User: What surface of this MoaD/ThiS family protein does the minibinder cover?

Target: MKEAPEMSIRLHLPSRFYYLYEGRDVLDVPGKSVAECLDELVRIIPLMKKALSYASGSMDPHIKVLVNQERVGREGLARKVNDGDEIHFVLGTA

Starting binder: SYEVLAKAADLLAKGGDKEISAFLDAAIEVIEEGRNPDEARELVMLGVAKMMKVPKGQKIAEDLFDIVLENEDDIEKALRALLKSLKKHKKEVN

Model: It covers a largely hydrophobic patch formed by the target's Phe17, Tyr19, Leu20, Pro46, Leu47 and Ala51, bordered by charged Arg16, Glu22 and Lys50. The binder meets it mainly with helices 3 and 4. All structures and binding outcomes here are computed, not measured in a lab.

User: Is binding diminished in the binder variant with p.Val48Ser, p.Met52Gln and p.Leu69Phe?

Model: Yes, predicted binding is greatly diminished, and no reliable complex emerges. Originally, the binder's Val48 grazes target Leu47, Met52 rests on target Pro46 and Leu47, and Leu69 meets target Phe17 and Lys50. Lost hydrophobic surface or a crowding ring could be responsible, but the edits cannot be separated. The starting design remains the reference.

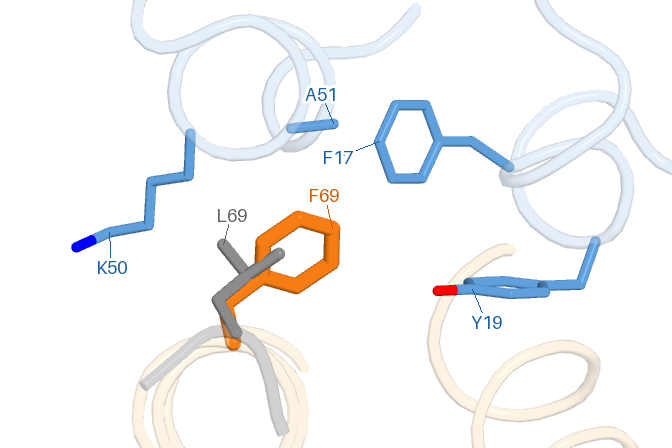
Binder p.Leu69Phe near target Phe17, Tyr19, Lys50 and Ala51, with the old side chain gray, the new one orange and target residues blue. Here and below, any dashes link polar atoms that lie close in one sampled model; the text goes by what most predictions agree on, which may be fewer bonds.

User: Which direction does binding move with p.Glu29Gln and p.Glu72Trp?

Model: Sharply downward in the prediction, leaving the binder's placement uncertain. Its Glu29, in helix 2, has no lasting target contact, whereas Glu72, in a loop, forms a salt bridge with target Arg16. Tryptophan cannot supply that charge, making it the likelier cause.

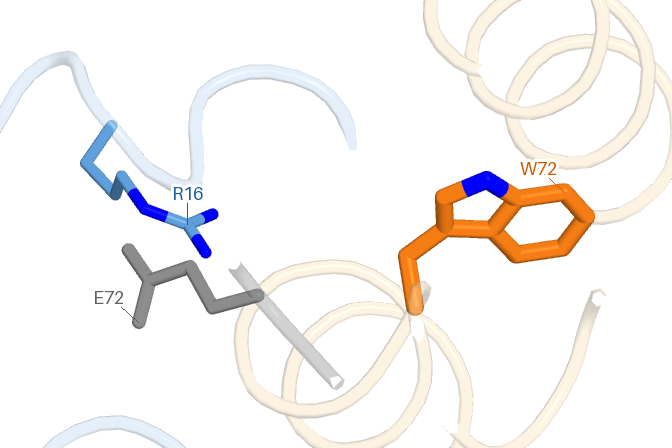
Binder p.Glu72Trp beside target Arg16, overlaid on the earlier design's pose.

User: How is the thermodynamic favourability of binding affected by p.Met45Leu and p.Met52Gln?

Model: It is predicted to go up, and this design becomes the reference. In binder helix 3, Leu45 lies against target Tyr19 as methionine does. Gln52 keeps the contacts with target Pro46 and Leu47 and adds a hydrogen bond to the Leu47 backbone, which its amide is well suited to make. Binder Lys50 also gains a salt bridge with target Glu22, while binder Leu69 leaves target Lys50. Neither edit can be credited alone, but glutamine at 52 is evidently tolerated.

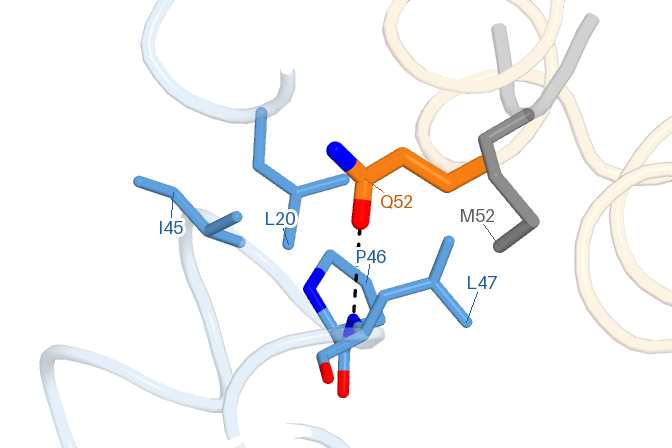
Binder p.Met52Gln among target Leu20, Ile45, Pro46 and Leu47.

User: Will the target be bound less tightly after p.Val54His and p.Glu72Trp?

Model: Yes, far less tightly, according to the prediction. Binder loop position 54 makes no stable target contact with either residue. Trp72 leans on target Arg16 without the salt bridge. Some contacts form elsewhere, but binder Lys50 loses target Glu22, and binder Phe65 loses target Tyr19.

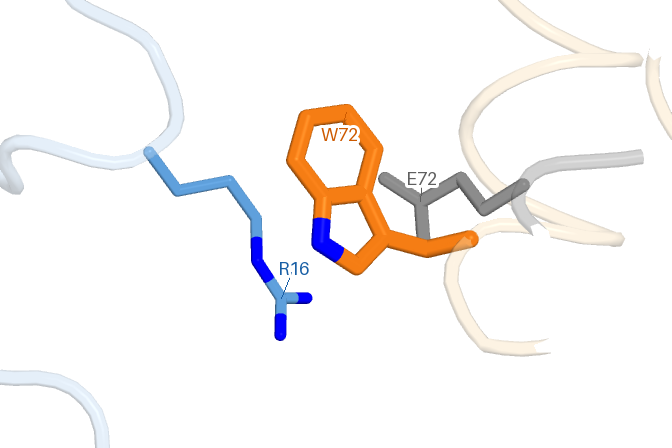
Binder p.Glu72Trp next to target Arg16.

User: Do p.Leu45Ser, p.Glu62Ser and p.Asp66Leu give the target a stronger partner than the reference?

Model: No, a much weaker predicted partner, with no dependable docking. In the reference, binder Leu45 contacts target Tyr19, while in helix 4, Glu62 touches target Leu47 and Asp66 pairs with target Lys50. Serines offer less surface and leucine has no charge, so several losses may combine.

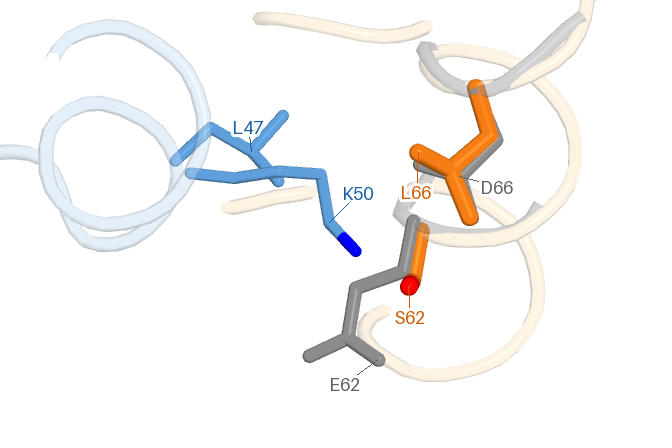
Binder p.Asp66Leu and p.Glu62Ser near target Leu47 and Lys50, overlaid on the earlier design's pose.

User: Is binding diminished with p.Glu42Gln and p.Glu72Trp?

Model: Yes, the prediction shows it diminished. Binder Glu42, in helix 3, only brushes target Tyr18, and glutamine makes no lasting contact. Trp72 again trades the salt bridge with target Arg16 for simple contact. Binder Lys50, Gln52 and Phe65 also lose their packing against target Glu22, Pro46 and Tyr19, respectively.

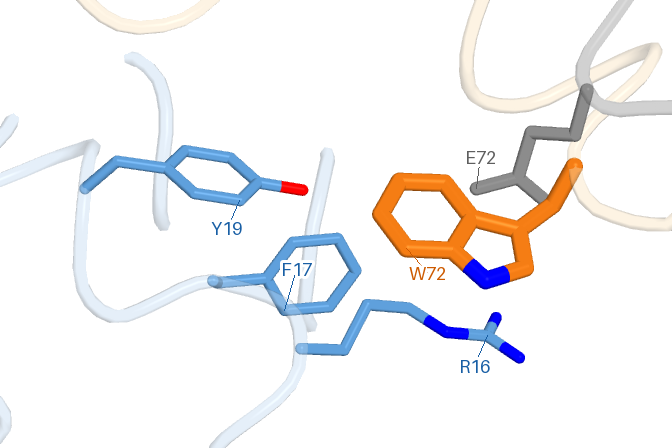
Binder p.Glu72Trp with target Arg16, Phe17 and Tyr19.

User: Which way does binding move with p.Glu72Trp and p.Leu83Lys?

Model: Downward, as modelled. Binder position 83, in helix 5, stays off the target either way, and Trp72 touches target Arg16 without pairing charges. Binder Glu42 gains contact with target Tyr19, but binder Phe65 loses it, and binder Asp66 no longer packs against target Lys50.

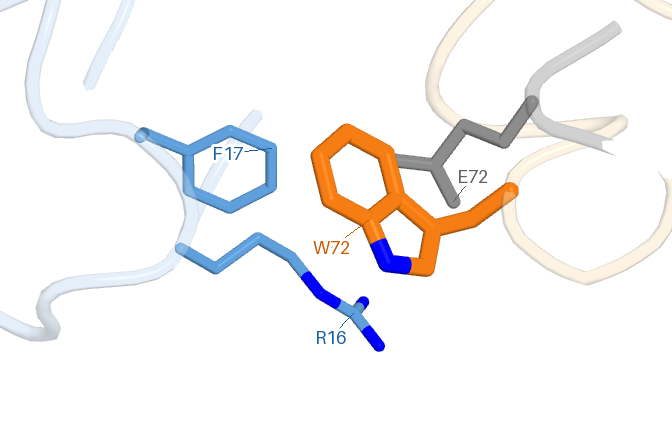
Binder p.Glu72Trp near target Arg16 and Phe17.

User: How does p.Glu72Trp alone affect the favourability of binding?

Model: Predicted favourability falls steeply, so this edit is harmful by itself. The binder's Trp72 reaches target Arg16, but the salt bridge goes, as does binder Phe65's contact with target Tyr19. A new hydrogen bond from binder Glu42 to Tyr19 does not compensate. This suggests that Arg16 favors an opposite charge over a large ring. The contacts don't explain why the previous two designs suffer less.

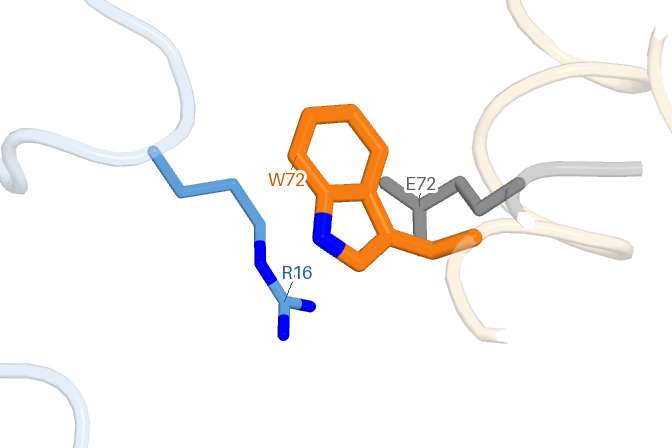
Binder p.Glu72Trp alongside target Arg16.

User: Will the target be held less tightly after p.Gln52Met, p.Lys53Ile and p.Ala61Phe?

Model: Yes, far less tightly in the prediction, which finds no convincing arrangement. Methionine cannot replace binder Gln52's hydrogen bond to the target Leu47 backbone, and isoleucine cannot replace binder Lys53's salt bridge with target Glu22. Binder Ala61, in helix 4, skims Leu47, where a ring might not fit. Methionine docks in the starting design, so it is unlikely to be the whole explanation.

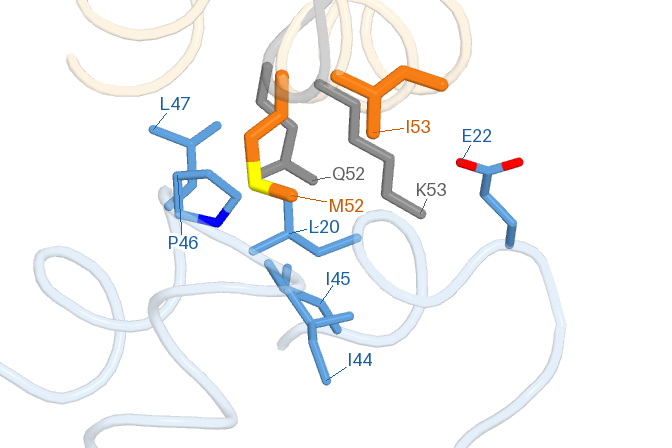
Binder p.Gln52Met and p.Lys53Ile near target Glu22, Pro46 and Leu47, overlaid on the earlier design's pose.

User: Do p.Lys53Arg, p.Ala61Val and p.Phe65Met make a stronger partner than the reference?

Model: No, the predicted partner is far weaker, and its position is unreliable. Arginine keeps the charge that binder Lys53 presents to target Glu22, while valine adds bulk near target Leu47. Binder Phe65, in helix 4, nestles among target Tyr19, Leu20, Leu47, Lys50 and Ala51. Flexible methionine may fill that space poorly, though its effect is not isolated.

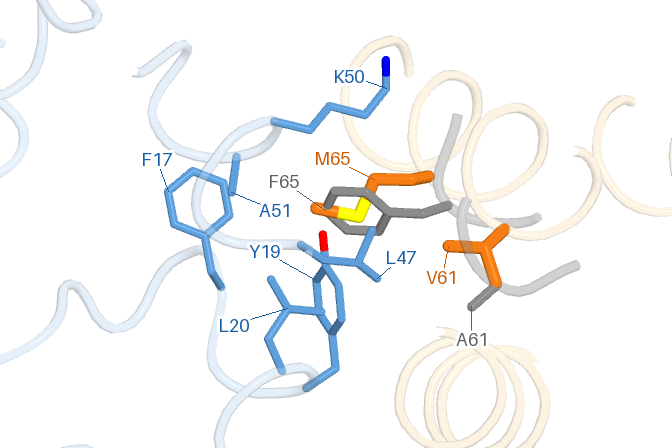
Binder p.Phe65Met and p.Ala61Val with target Phe17, Tyr19, Leu20, Leu47, Lys50 and Ala51.

User: Is binding diminished in the p.Val48Ile variant?

Model: No, it is predicted to be enhanced, and this becomes the reference. Binder Val48, in helix 3, only grazes target Leu47, whereas isoleucine lightly touches both Leu20 and Leu47. Its extra carbon plausibly fills a little space beside these hydrophobic side chains.

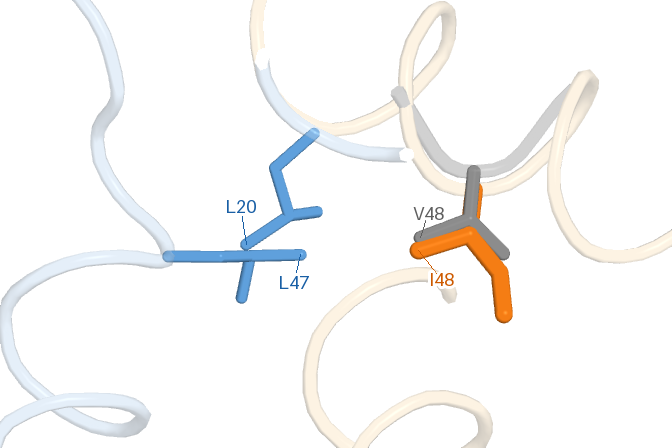
Binder p.Val48Ile beside target Leu20 and Leu47.

User: Where does binding go with p.Glu42Leu, p.Lys53Glu and p.Glu72Gln?

Model: Far downward in the prediction, with no trustworthy complex. In the current reference, binder Glu42 hydrogen-bonds to target Tyr18, which leucine's side chain cannot do. Binder Glu53 would face the like charge of target Glu22, and neutral Gln72 cannot form a salt bridge with target Arg16. Any of these could contribute.

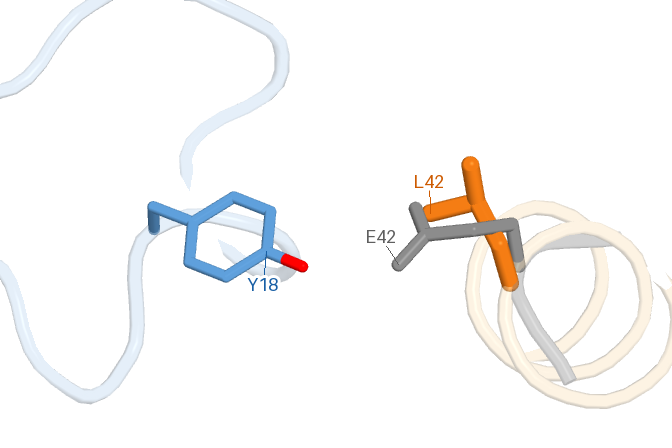
Binder p.Glu42Leu near target Tyr18, overlaid on the earlier design's pose.

User: On this reference, how do p.Glu42Gln and p.Glu72Trp affect favourability?

Model: Computed favourability drops sharply, and this time the pair yields no reliable docking. Glutamine could in principle keep binder Glu42's hydrogen bond to target Tyr18. Losing binder Glu72's salt bridge with target Arg16 is the stronger suspect, given the result for tryptophan alone.

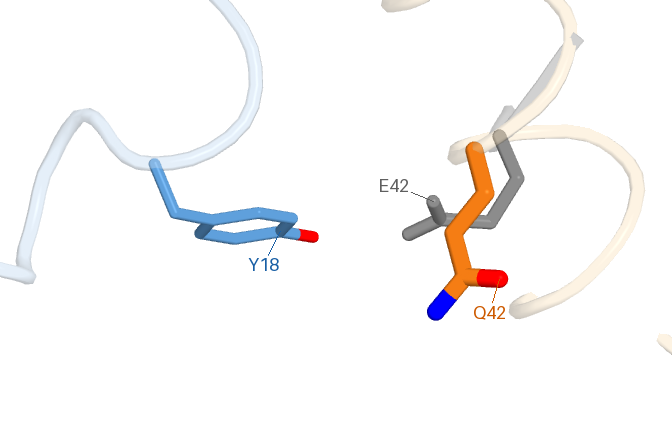
Binder p.Glu42Gln by target Tyr18, overlaid on the earlier design's pose.

User: Will the target be bound less tightly after p.Lys53Glu, p.Ala61Leu and p.Phe65Leu?

Model: Yes, much less tightly as modelled, with the placement unresolved. The binder's charge facing target Glu22 is reversed, and position 61 grows beside target Leu47. Leucine is also smaller and less flat than binder Phe65, which spans the patch from target Phe17 to Ala51. Repulsion, crowding and lost packing are all plausible.

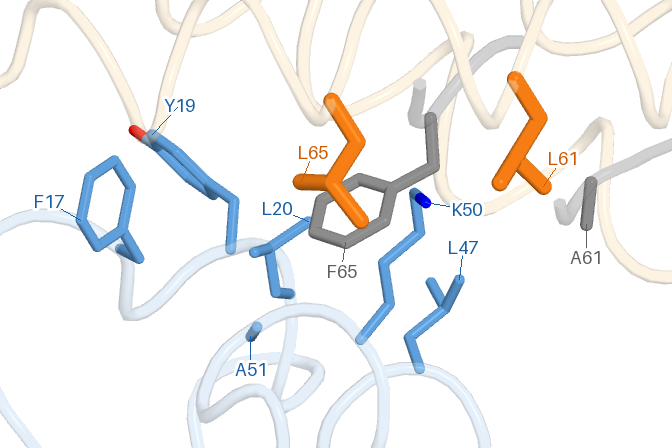
Binder p.Phe65Leu and p.Ala61Leu with target Phe17, Tyr19, Leu20, Leu47, Lys50 and Ala51.

User: Does p.Ser85Ala give the target a stronger partner?

Model: No, a roughly equivalent one in the prediction, so the reference stays. Binder position 85, in helix 5, has no persistent target contact with either side chain. Binder Gln52 loses its contact with target Pro46, apparently at little cost.

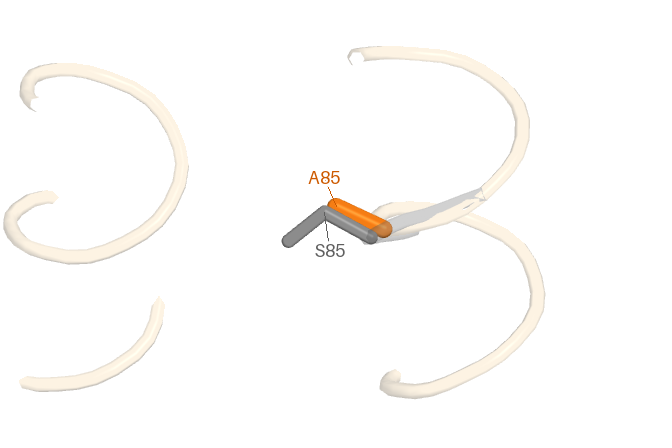
Binder p.Ser85Ala, with no target residue close enough to draw.

User: Is binding diminished with p.Ser21Asp, p.Leu24Val and p.Leu82Phe?

Model: No, predicted binding is enhanced, making this the reference. Binder positions 21 and 24, in helix 2, and 82, in helix 5, stay off the target before and after. Yet binder Glu62 gains a salt bridge with target Lys50, and binder Leu69 regains contact with it, although binder Lys53 now approaches the like-charged target Arg24. The edits may subtly reposition the binding helices, but none is tested alone.

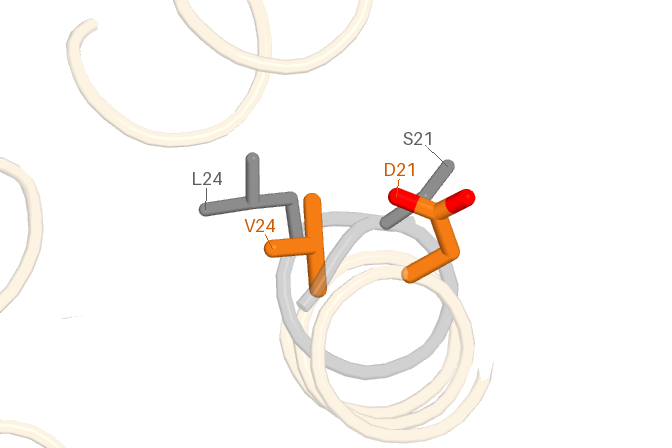
Binder p.Ser21Asp and p.Leu24Val, with no target residue near enough to show.

User: Which direction does binding move with p.Glu72Trp on this reference?

Model: Steeply downward, by prediction. Binder Trp72 contacts target Arg16 and Phe17, but the salt bridge is gone. Binder Glu42 trades its hydrogen bond to target Tyr18 for contact with Tyr19, and binder Glu62 loses its salt bridge with target Lys50. Added aromatic contact again seems a poor substitute for charge pairing.

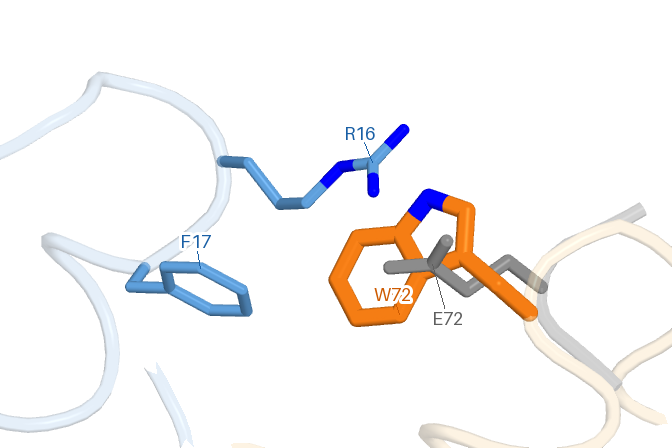
Binder p.Glu72Trp against target Arg16 and Phe17.

User: Which design is best overall, and what does this target want?

Model: The best carries p.Ser21Asp, p.Leu24Val, p.Met45Leu, p.Val48Ile, p.Met52Gln and p.Leu82Phe. It is predicted to bind far better than the start, with a confidently modelled interface.

Final binder: SYEVLAKAADLLAKGGDKEIDAFVDAAIEVIEEGRNPDEARELVLLGIAKMQKVPKGQKIAEDLFDIVLENEDDIEKALRAFLKSLKKHKKEVN

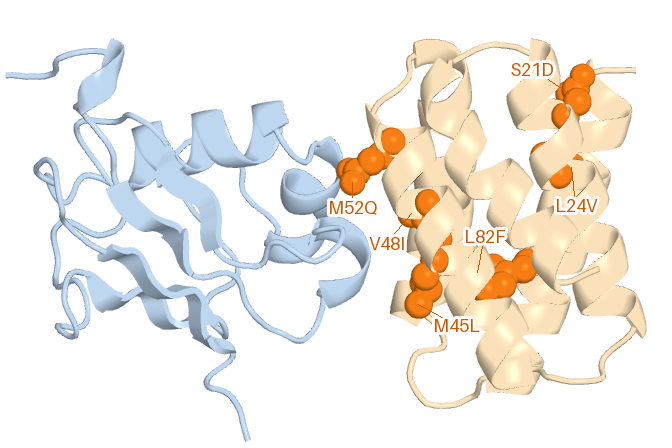
The final complex, with the target pale blue, the binder pale orange and side chains that differ from the start as orange spheres.

The predictions favor a hydrophobic centre on the binder: aromatic Phe65 across the target's patch, Leu45 against target Tyr19, Ile48 near target Leu20 and Leu47, and Leu69 against target Lys50. They also favor hydrogen bonds from binder Gln52 to the target Leu47 backbone and from binder Glu42 to target Tyr18.

Around that centre, they favor complementary charges: binder Glu72 for target Arg16, binder Glu62 and Asp66 for target Lys50, and binder Lys50 and Lys53 for target Glu22.

The clearest thing to avoid is tryptophan at binder position 72. Designs that replace binder Lys53 or Phe65, enlarge Ala61, or put serine at 45 or 48 also fare badly in the predictions, though those edits appear only in combinations.